# Fitting a helical minibinder to a response regulatory domain

A loop tryptophan, flanked by a proline and a threonine, marked this site on a response regulatory domain-containing protein. The site also included a helical face that mixed hydrophobic and acidic side chains.

Target sequence: MSPTLPGNTGLPCRLILVVEDEPTIREFLCEILEDEGFATQGVPTADEALVFIDRHPEQVRLLLTDITMPGTLNGAGLANRVRERWPAMPVLVMSGYETPQSSGIRYPVSFIRKPWTIGQILDSVGDALKPEGGRLQ

Starting 80-residue binder: QSEKRMAKREILQAPYLAIWSTKEELKEVKKAKKEAEKKGISEEEEKELKKIKKKLKKIRQKVRQLARIILRMLREIFND

Predicted structure:
């Protein structure tokens, strides 16, 4: 039997990993994404995100991460490690920097400047999950 | 229901911006305090920066509390 139903084609088993240290913002992000039919898992640090991905790499369809977070590893470091080790995993970063290069990211990632609108988050997540032909510059 | 989701997005936008902006202001006060301490500020200036930092921390906590209340209310209204 197919795991996907016609009315639920937008609800795959794989999740978006949301990395955000502010608990209220993390809840906002997970809630608005789940309203759109995405499964989510929220974690507060880049270190916890890396542990999760290392254990469940096939379960993560998108890494959505803030750049500036407390801990030994920040979001740029997380993005770099994920792109090096799991190059097929899409990465979307939320940053106060003007460019991904300004943040220390060495690989192509999708990028949202803060402050963002919720519409921008949802549009960017949709674009990051698309094949190459649908990407905007 | 797309109308419910759009209304929820609209209402959550302001709490997000409030949390973000107070975090940025606290970061700027911390940075200014660090730079002033490097340059050798007076005791009076140090006291003032400490007061501003403390007040911003309290404001940030209240903003978080209000944002959580708003999220809880939206869950109740929209059955999320």
């Amino acid at each position: 039997m197919s795991p996907t139903l016609p009315g639920n084609t937008g609800l795959p088993c794989r999740l978006i990993l949301v990395v955000e240290d502010e608990p209220t913002i993390r809840e906002f992000l997970c809630e608005i994404l789940e309203d759109e039919g995405f499964a989510t898992q929220g974690v507060p640090t880049a270190d916890e995100a890396l542990v999760f991905i290392d254990r469940h790499p096939e379960q993560v369809r998108l890494l959505l991460t803030d750049i500036t977070m407390p801990g030994t590893l920040n979001g740029a470091g997380l993005a770099n490690r994920v792109r090096e080790r799991w190059p097929a995993m899409p990465v979307l970063v939320m940053s106060g920097y003007e460019t991904p290069q300004s943040s220390g990211i060495r690989y192509p990632v999708s990028f949202i400047r803060k402050p963002w609108t919720i519409g921008q988050i949802l549009d960017s997540v949709g674009d990051a999950l698309k094949p190459e032909g649908g990407r905007l510059q | 229901q797309s109308e419910k989701r759009m209304a929820k997005r609209e209402i959550l936008q302001a709490p997000y911006l409030a949390i973000w902006s107070t975090k940025e202001e606290l970061k700027e006060v911390k940075k200014a305090k660090k730079e002033a301490e490097k340059k050798g500020i007076s005791e009076e200036e140090e006291k003032e920066l400490k007061k501003i930092k403390k007040k911003l921390k309290k404001i940030r906590q209240k903003v978080r509390q209000l944002a959580r209340i708003i999220l809880r209310m939206l869950r109740e209204i929209f059955n999320d």

Every structure and outcome here was computed from a model of the interface, and none was measured. Each mutant was built on the best design so far and compared with it. Mutated residues always belong to the binder, and the residues they touch belong to the target.

## Mutant 1

Histidine went in place of Gln13, valine of Ile19, glutamate of Lys23 and lysine of Arg64. Gln13 had hydrogen-bonded to the target backbone at Trp116 and Ile118, and Ile19 had rested on Glu22, Thr24 and Ile25. Lys23 and Arg64 had formed salt bridges with Asp21 and Glu22, respectively.

The set was predicted to diminish binding sharply, and no reliable complex emerged. Histidine may have missed glutamine's backbone bonds, while glutamate risked repelling Asp21.

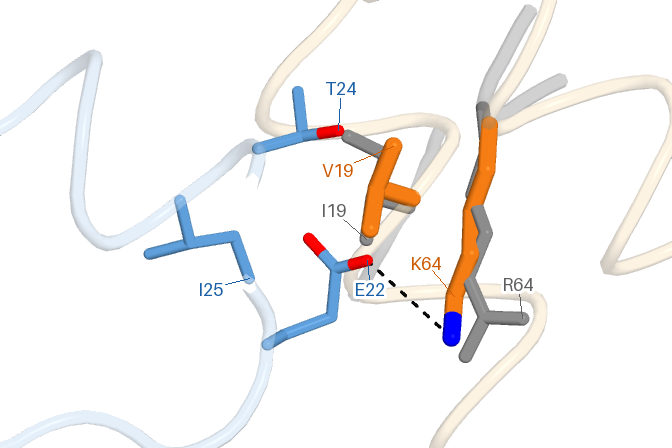
Valine in place of Ile19 and lysine of Arg64 near target Glu22, Thr24 and Ile25, with old side chains gray, new ones orange and target residues blue. The close-ups each come from a single predicted structure, whose polar contacts are dashed; the discussion ignores those that don't recur across predictions.

## Mutant 2

This mutant had glutamine in place of Leu12, which lay against Phe28, and methionine in place of Lys23, the partner of Asp21.

Predicted binding fell steeply, leaving the binder's position uncertain. A polar amide probably made a poor cover for the phenylalanine ring.

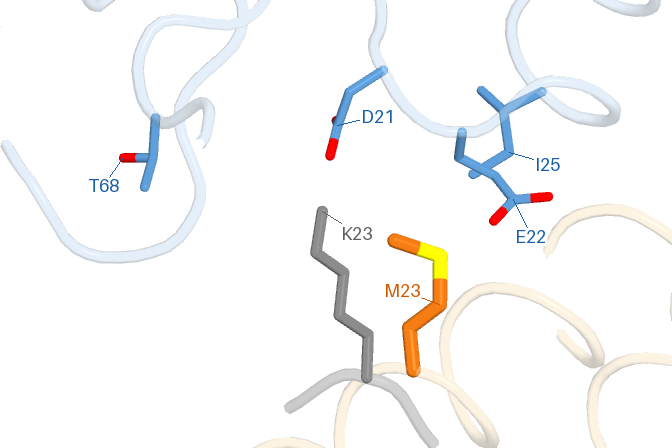
Methionine in place of Lys23, with target Asp21, Glu22 and Ile25.

## Mutant 3

Arginine went in place of Lys8, which paired with Glu31 and Asp35, and proline in place of Asp80, which had no lasting contact.

The pair was predicted to diminish binding greatly. Arginine kept the salt bridges but no longer packed against Glu31, and the binder's Pro15 and Leu71 left Phe28. Preserving charge apparently did not guarantee the same fit.

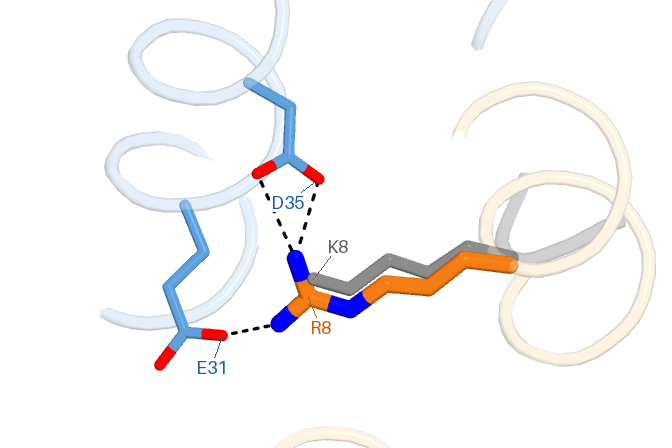
Arginine in place of Lys8, with target Glu31 and Asp35.

## Mutant 4

Glutamate stood in place of Lys8, threonine of Leu17, leucine of Ile19 and phenylalanine of Trp20. The old residues had touched, in order, Glu31 and Asp35; Pro115; Glu22, Thr24 and Ile25; and Lys114 and Pro115.

Modelled binding dropped heavily, with no dependable arrangement of the chains. An acid facing acids was a plausible cause, though it was not tested alone.

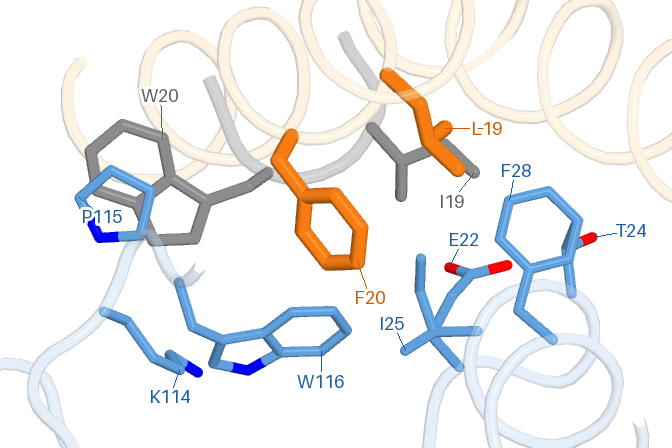
Leucine in place of Ile19 and phenylalanine of Trp20, overlaid on the earlier pose near target Ile25, Lys114 and Pro115.

## Mutant 5

Leucine went in place of Arg5, which paired with Glu36, and glutamate in place of Arg75, which paired with Glu27 and Glu31.

These mutations were predicted to diminish binding severely, and the model could not settle on a complex. Removing one positive charge and reversing another likely spoiled the match to the acidic helix.

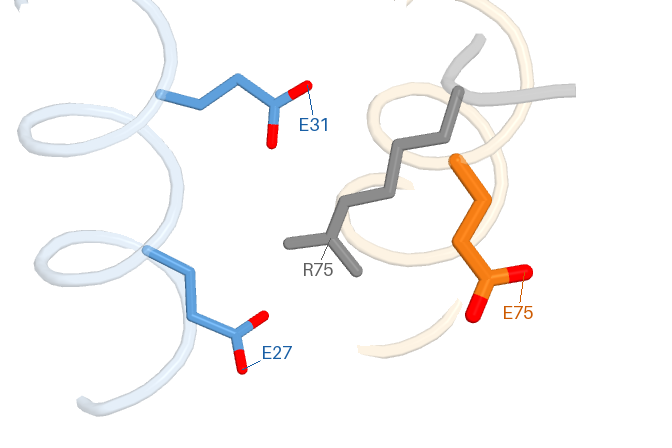
Glutamate in place of Arg75, overlaid on the earlier pose beside target Glu27 and Glu31.

## Mutant 6

Histidine went in place of Arg9, which paired with Glu36 and touched Ile118 and Leu122. Leucine went in place of Pro15, which lay against Phe28.

The pair was predicted to boost binding, and this became the best design so far. His9 met Ile32 and Ile118 and hydrogen-bonded to Asp35, while Leu15 stayed on Phe28. The binder's Ile19 also reached Phe28, although its Lys23 lost Asp21. Removing a proline may have steadied the first helix, but neither mutation was isolated.

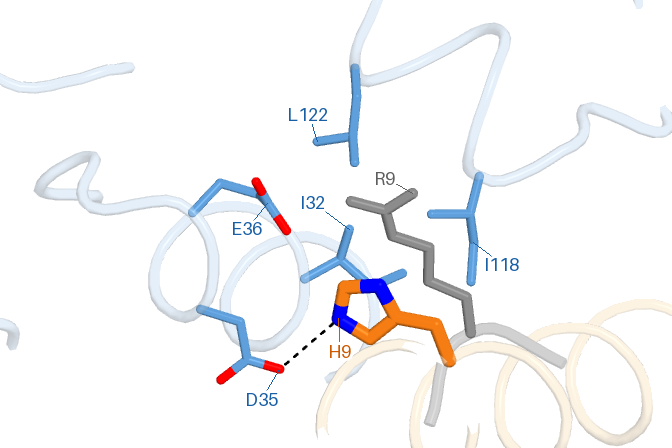
Histidine in place of Arg9, with target Ile32, Asp35, Glu36 and Ile118.

## Mutant 7

This mutant carried phenylalanine in place of Trp20, which covered Lys114 and Pro115, and aspartate in place of Lys27, which had no steady partner.

Predicted binding hardly moved, so neither was kept. Phe20 made the same contacts, suggesting that a smaller aromatic ring sufficed.

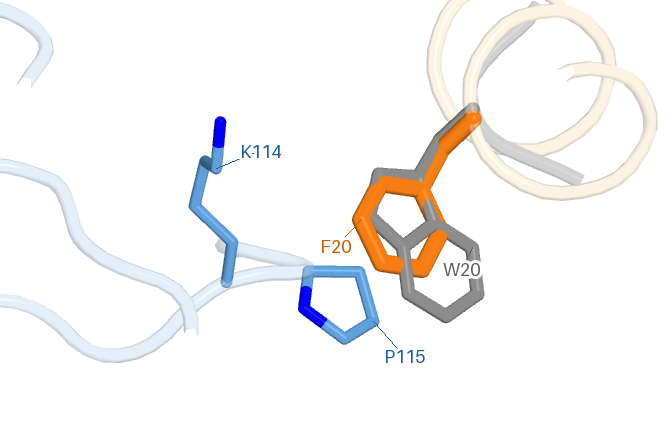
Phenylalanine in place of Trp20, with target Lys114 and Pro115.

## Mutant 8

Lysine went in place of Arg5, valine of His9, tyrosine of Arg68 and serine of Arg75. The old residues had met, in order, Asp35 and Glu36; Ile32, Asp35 and Ile118; Thr24; and Glu27 and Glu31.

Together they were predicted to diminish binding substantially. Lys5 held only Glu36 and Val9 only Ile118, while Tyr68 and Ser75 merely grazed the target. The binder's Leu15, Ile19 and Leu71 all left Phe28, so losing the salt bridges at position 75 may have loosened the wider interface.

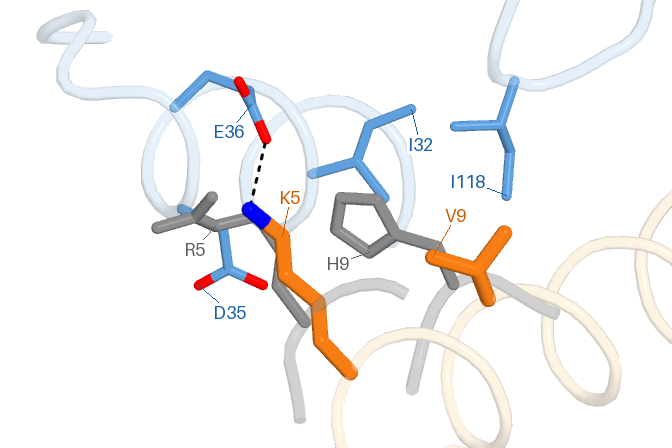
Valine in place of His9 and lysine of Arg5, with target Ile32, Asp35, Glu36 and Ile118.

## Mutant 9

Lysine stood in place of both Arg5 and Arg75, which paired with the acidic helix. Valine replaced Ile19, which touched Thr24, Ile25 and Phe28, and glutamine replaced the unengaged Asp80.

Binding was predicted to stay about level, and the set was not adopted. The lysines paired with Glu36 and Glu31, and Val19 met Glu22 and Ile25. Retaining charge and hydrophobic character seemed sufficient here.

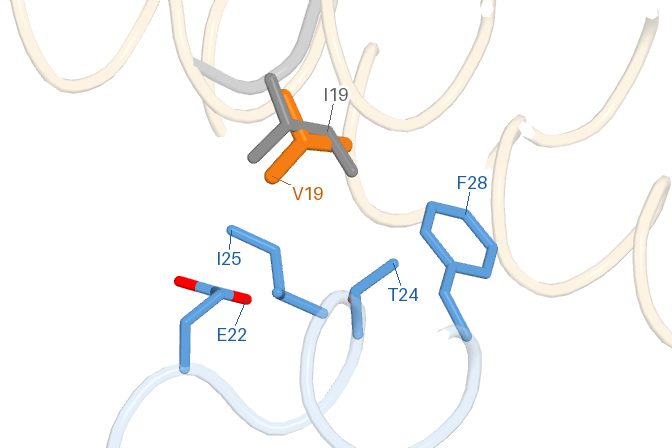
Valine in place of Ile19, with target Glu22, Thr24, Ile25 and Phe28.

## Mutant 10

Valine went in place of Leu12, beside Phe28, and leucine in place of Trp20, over Lys114 and Pro115.

The pair was predicted to diminish binding. Val12 added Ile118, but Leu20 held only Pro115, which the binder's Leu17 no longer touched. Shrinking both side chains may have thinned the packing too far.

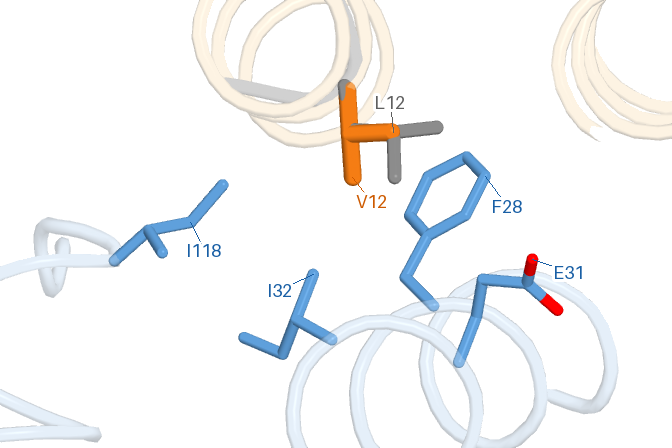
Valine in place of Leu12, with target Phe28, Ile32 and Ile118.

## Mutant 11

This mutant had phenylalanine in place of Leu15, a neighbor of Phe28, and isoleucine in place of Trp20, which lay on Lys114 and Pro115.

Computed binding declined. Phe15 stayed on Phe28, but the binder's Tyr16 and Ile19 lost it, and Ile20 only brushed Ile25. The new ring may have crowded its neighbors while isoleucine left the loop uncovered.

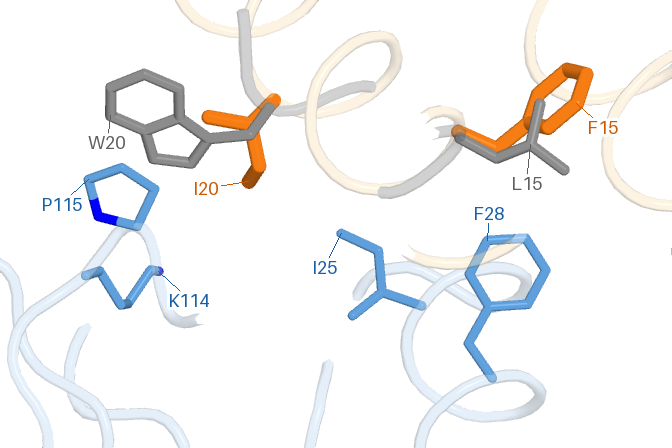
Isoleucine in place of Trp20 and phenylalanine of Leu15, with target Ile25, Phe28, Lys114 and Pro115.

## Mutant 12

Isoleucine went in place of Leu12, valine of Ile19, leucine of Trp20 and glutamate of Gln61. Leu12 and Ile19 had shared Phe28, Trp20 had covered Lys114 and Pro115, and Gln61 had no regular contact.

Predicted binding was essentially unchanged, so the best design so far stood. Ile12 spanned Phe28, Ile32 and Ile118, Val19 left Phe28, and Leu20 met Ile25 and Pro115. The binder's Lys23 paired with the target's Glu20 and Asp21. These gains perhaps offset the smaller side chains.

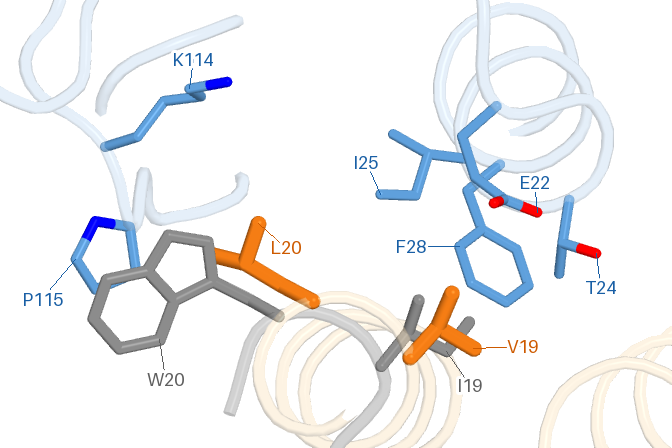
Valine in place of Ile19 and leucine of Trp20, with target Thr24, Ile25 and Pro115.

## Mutant 13

Isoleucine stood in place of Leu15, arginine of Tyr16, leucine of Ile19 and phenylalanine of Ala67. All had bordered Phe28, Ala67 only faintly. Tyr16 had also packed against Ile25, Pro115 and Trp116, and hydrogen-bonded to the last.

The combination was predicted to diminish binding drastically and gave no trustworthy pose. Placing arginine's charge in tyrosine's largely hydrophobic niche was a likely contributor.

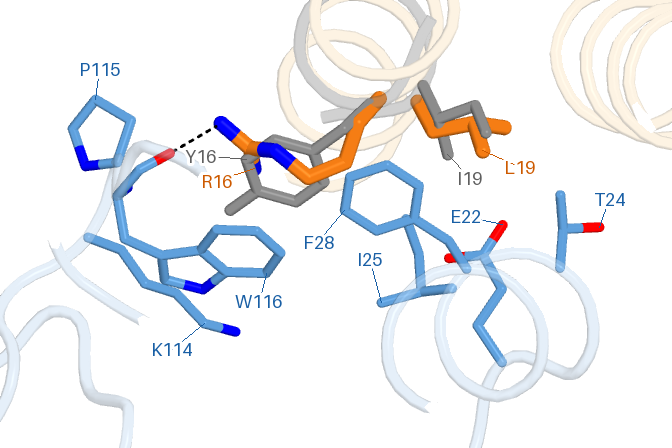
Arginine in place of Tyr16 and leucine of Ile19, with target Ile25, Phe28, Pro115 and Trp116.

## Mutant 14

Tyrosine went in place of Arg5, and methionine in place of Leu12, Tyr16 and Asp80. Arg5 had engaged Asp35 and Glu36, Leu12 had touched Phe28, Tyr16 had bonded to Trp116, and Asp80 had been free.

Binding was predicted to weaken. Met12 added Glu31 and Ile32, and Met16 reached Leu29, but the Glu36 salt bridge vanished, as did the hydrogen bonds to Trp116 from binder positions 13 and 16. Extra packing apparently could not replace these polar links.

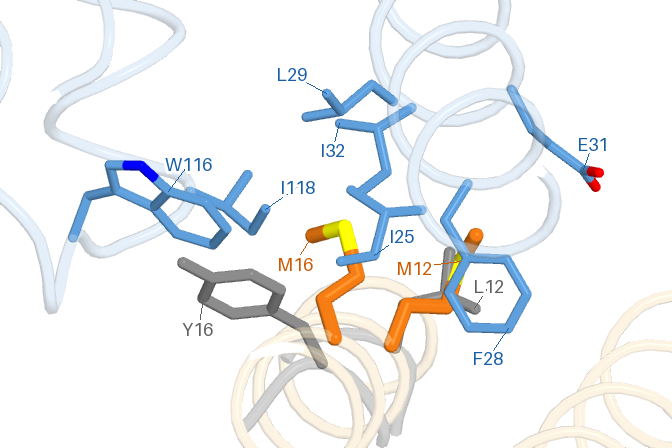
Methionine in place of Tyr16 and Leu12, with target Phe28, Leu29, Ile32 and Trp116.

## Mutant 15

Arginine went in place of Lys8, isoleucine of Tyr16, tryptophan of Ala67 and phenylalanine of Leu71. Lys8 had paired with Glu31 and Asp35, and Tyr16 had bonded to Trp116. Ala67 had skimmed Thr24 and Phe28, while Leu71 had covered Glu27, Phe28 and Glu31.

A large loss of binding was predicted, with no credible placement of the binder. Isoleucine could not supply tyrosine's hydrogen bonds, and tryptophan may have been too bulky.

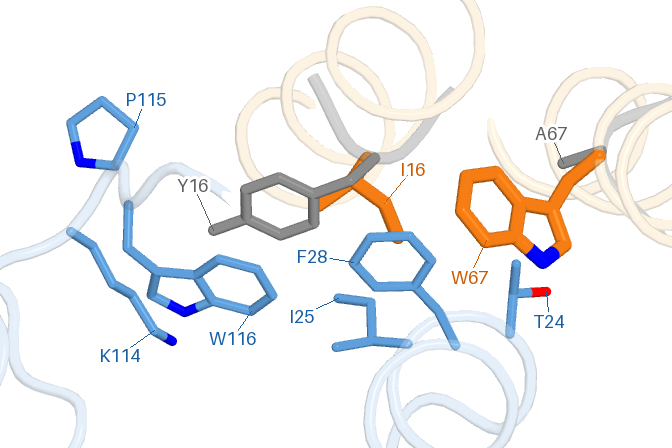
Isoleucine in place of Tyr16 and tryptophan of Ala67, with target Thr24, Phe28 and Trp116.

## Mutant 16

This mutant carried arginine in place of Lys8, lysine of Gln13, alanine of Ile19 and glutamine of Arg60. The old residues had met, in order, Glu31 and Asp35; the backbone of Trp116 and Ile118; Thr24, Ile25 and Phe28; and Glu22.

The set was predicted to diminish binding strongly, and the complex was left undefined. Backbone bonds, packing and a salt bridge were all at risk, so no single cause could be assigned.

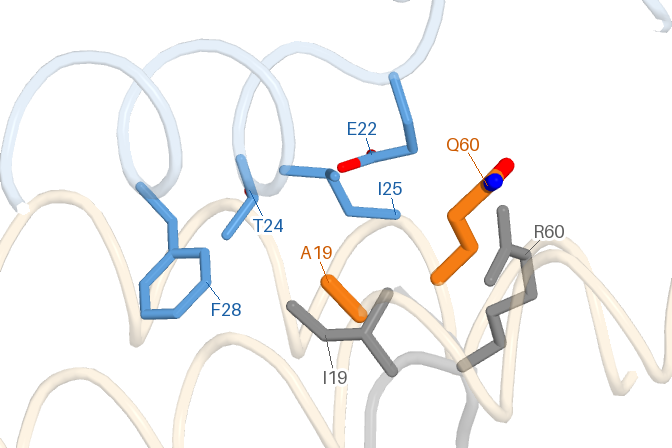
Alanine in place of Ile19 and glutamine of Arg60, with target Glu22, Thr24, Ile25 and Phe28.

## Mutant 17

Isoleucine went in place of Leu12, glutamate of Lys47, tyrosine of Arg68 and phenylalanine of Leu71. Leu12 had touched Phe28, Arg68 had touched Thr24, and Leu71 had covered Glu27, Phe28 and Glu31. Lys47 had no steady partner.

These mutations were predicted to boost binding, and all were carried forward. Ile12 extended to Ile32 and Ile118, Tyr68 and Phe71 kept their predecessors' partners, and Glu47 stayed unengaged. Fuller packing around Phe28 may have helped, though Ile12, Tyr68 and Phe71 had each appeared in mutants that brought no gain.

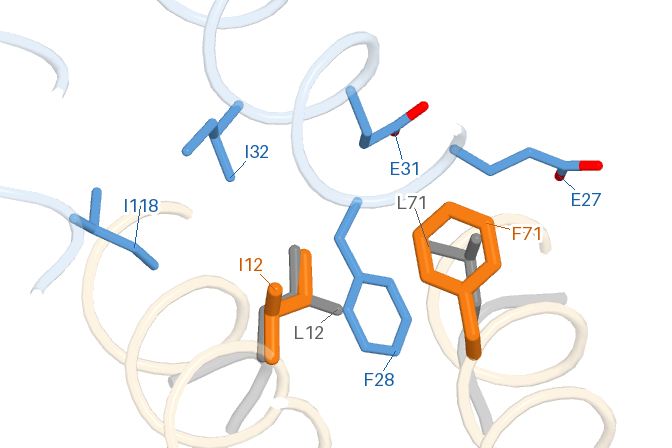
Isoleucine in place of Leu12 and phenylalanine of Leu71, with target Phe28, Glu31, Ile32 and Ile118.

## Mutant 18

Lysine went in place of Arg5 and Arg75, the partners of Glu36 and Glu31, respectively.

Predicted binding held steady, and the arginines were retained. The salt bridges survived, suggesting that either positive side chain could serve.

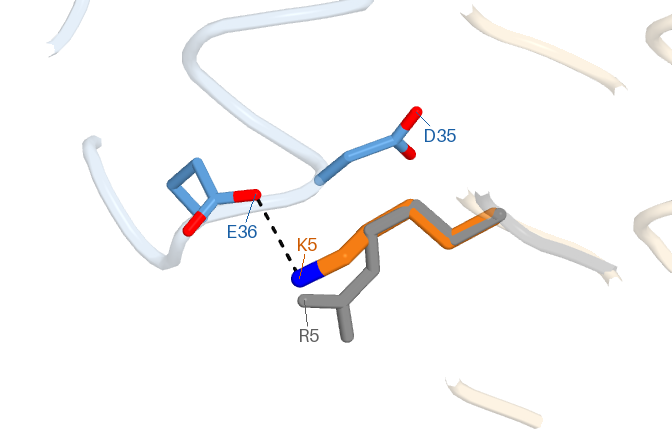
Lysine in place of Arg5, with target Asp35 and Glu36.

## Mutant 19

Alanine stood in place of His9 and Leu74, tyrosine of Trp20 and glutamate of Lys55. His9 had met Ile32, Asp35 and Ile118, and Trp20 had covered Lys114 and Pro115. The others had no lasting contacts.

Little change in binding was predicted, and the set was not kept. Tyr20 preserved the loop contacts, while Ala9 scarcely reached Ile118, hinting that histidine's contacts were dispensable in this setting.

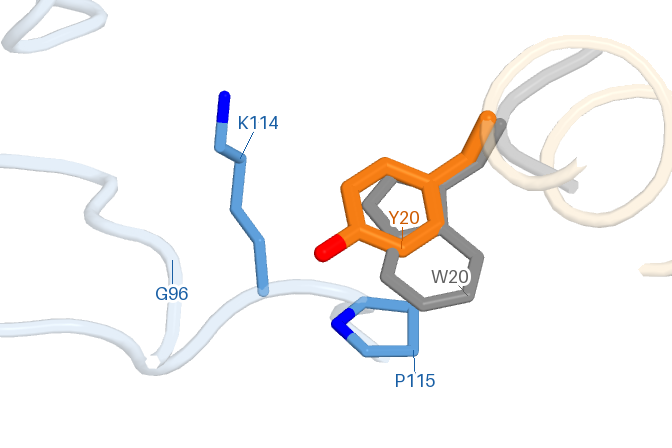
Tyrosine in place of Trp20, with target Gly96, Lys114 and Pro115.

## What the predictions favored

Mutant 17 was the best design overall, with a confidently modelled interface and far better predicted binding than the start. It carried His9 and Leu15 from mutant 6, plus Ile12, Glu47, Tyr68 and Phe71.

Final sequence: QSEKRMAKHEIIQALYLAIWSTKEELKEVKKAKKEAEKKGISEEEEEELKKIKKKLKKIRQKVRQLAYIIFRMLREIFND

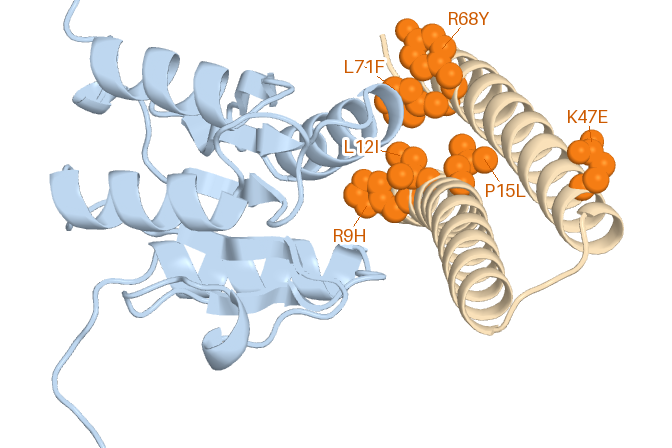
The final complex, with the target pale blue, the binder pale orange and side chains that differ from the start as orange spheres.

The predictions favored hydrophobic side chains at binder positions 12, 15, 19 and 71, enclosing the target's Phe28. Along the target's Trp116 loop, they favored Gln13 and Tyr16 for hydrogen bonding, and every mutant that replaced either fared worse. Any aromatic residue tried at position 20 could serve over Pro115, whereas leucine gave mixed results.

The target's acids called for positive partners: lysine at binder position 8, arginine or lysine at 5 and 75, and the arginines at 60 and 64 beside Glu22. Choices to avoid included acids facing these acids, arginine at 8, a polar residue at 12 and bulky rings at 67. Because mutations always came in groups, these preferences remained inferences from the computed results.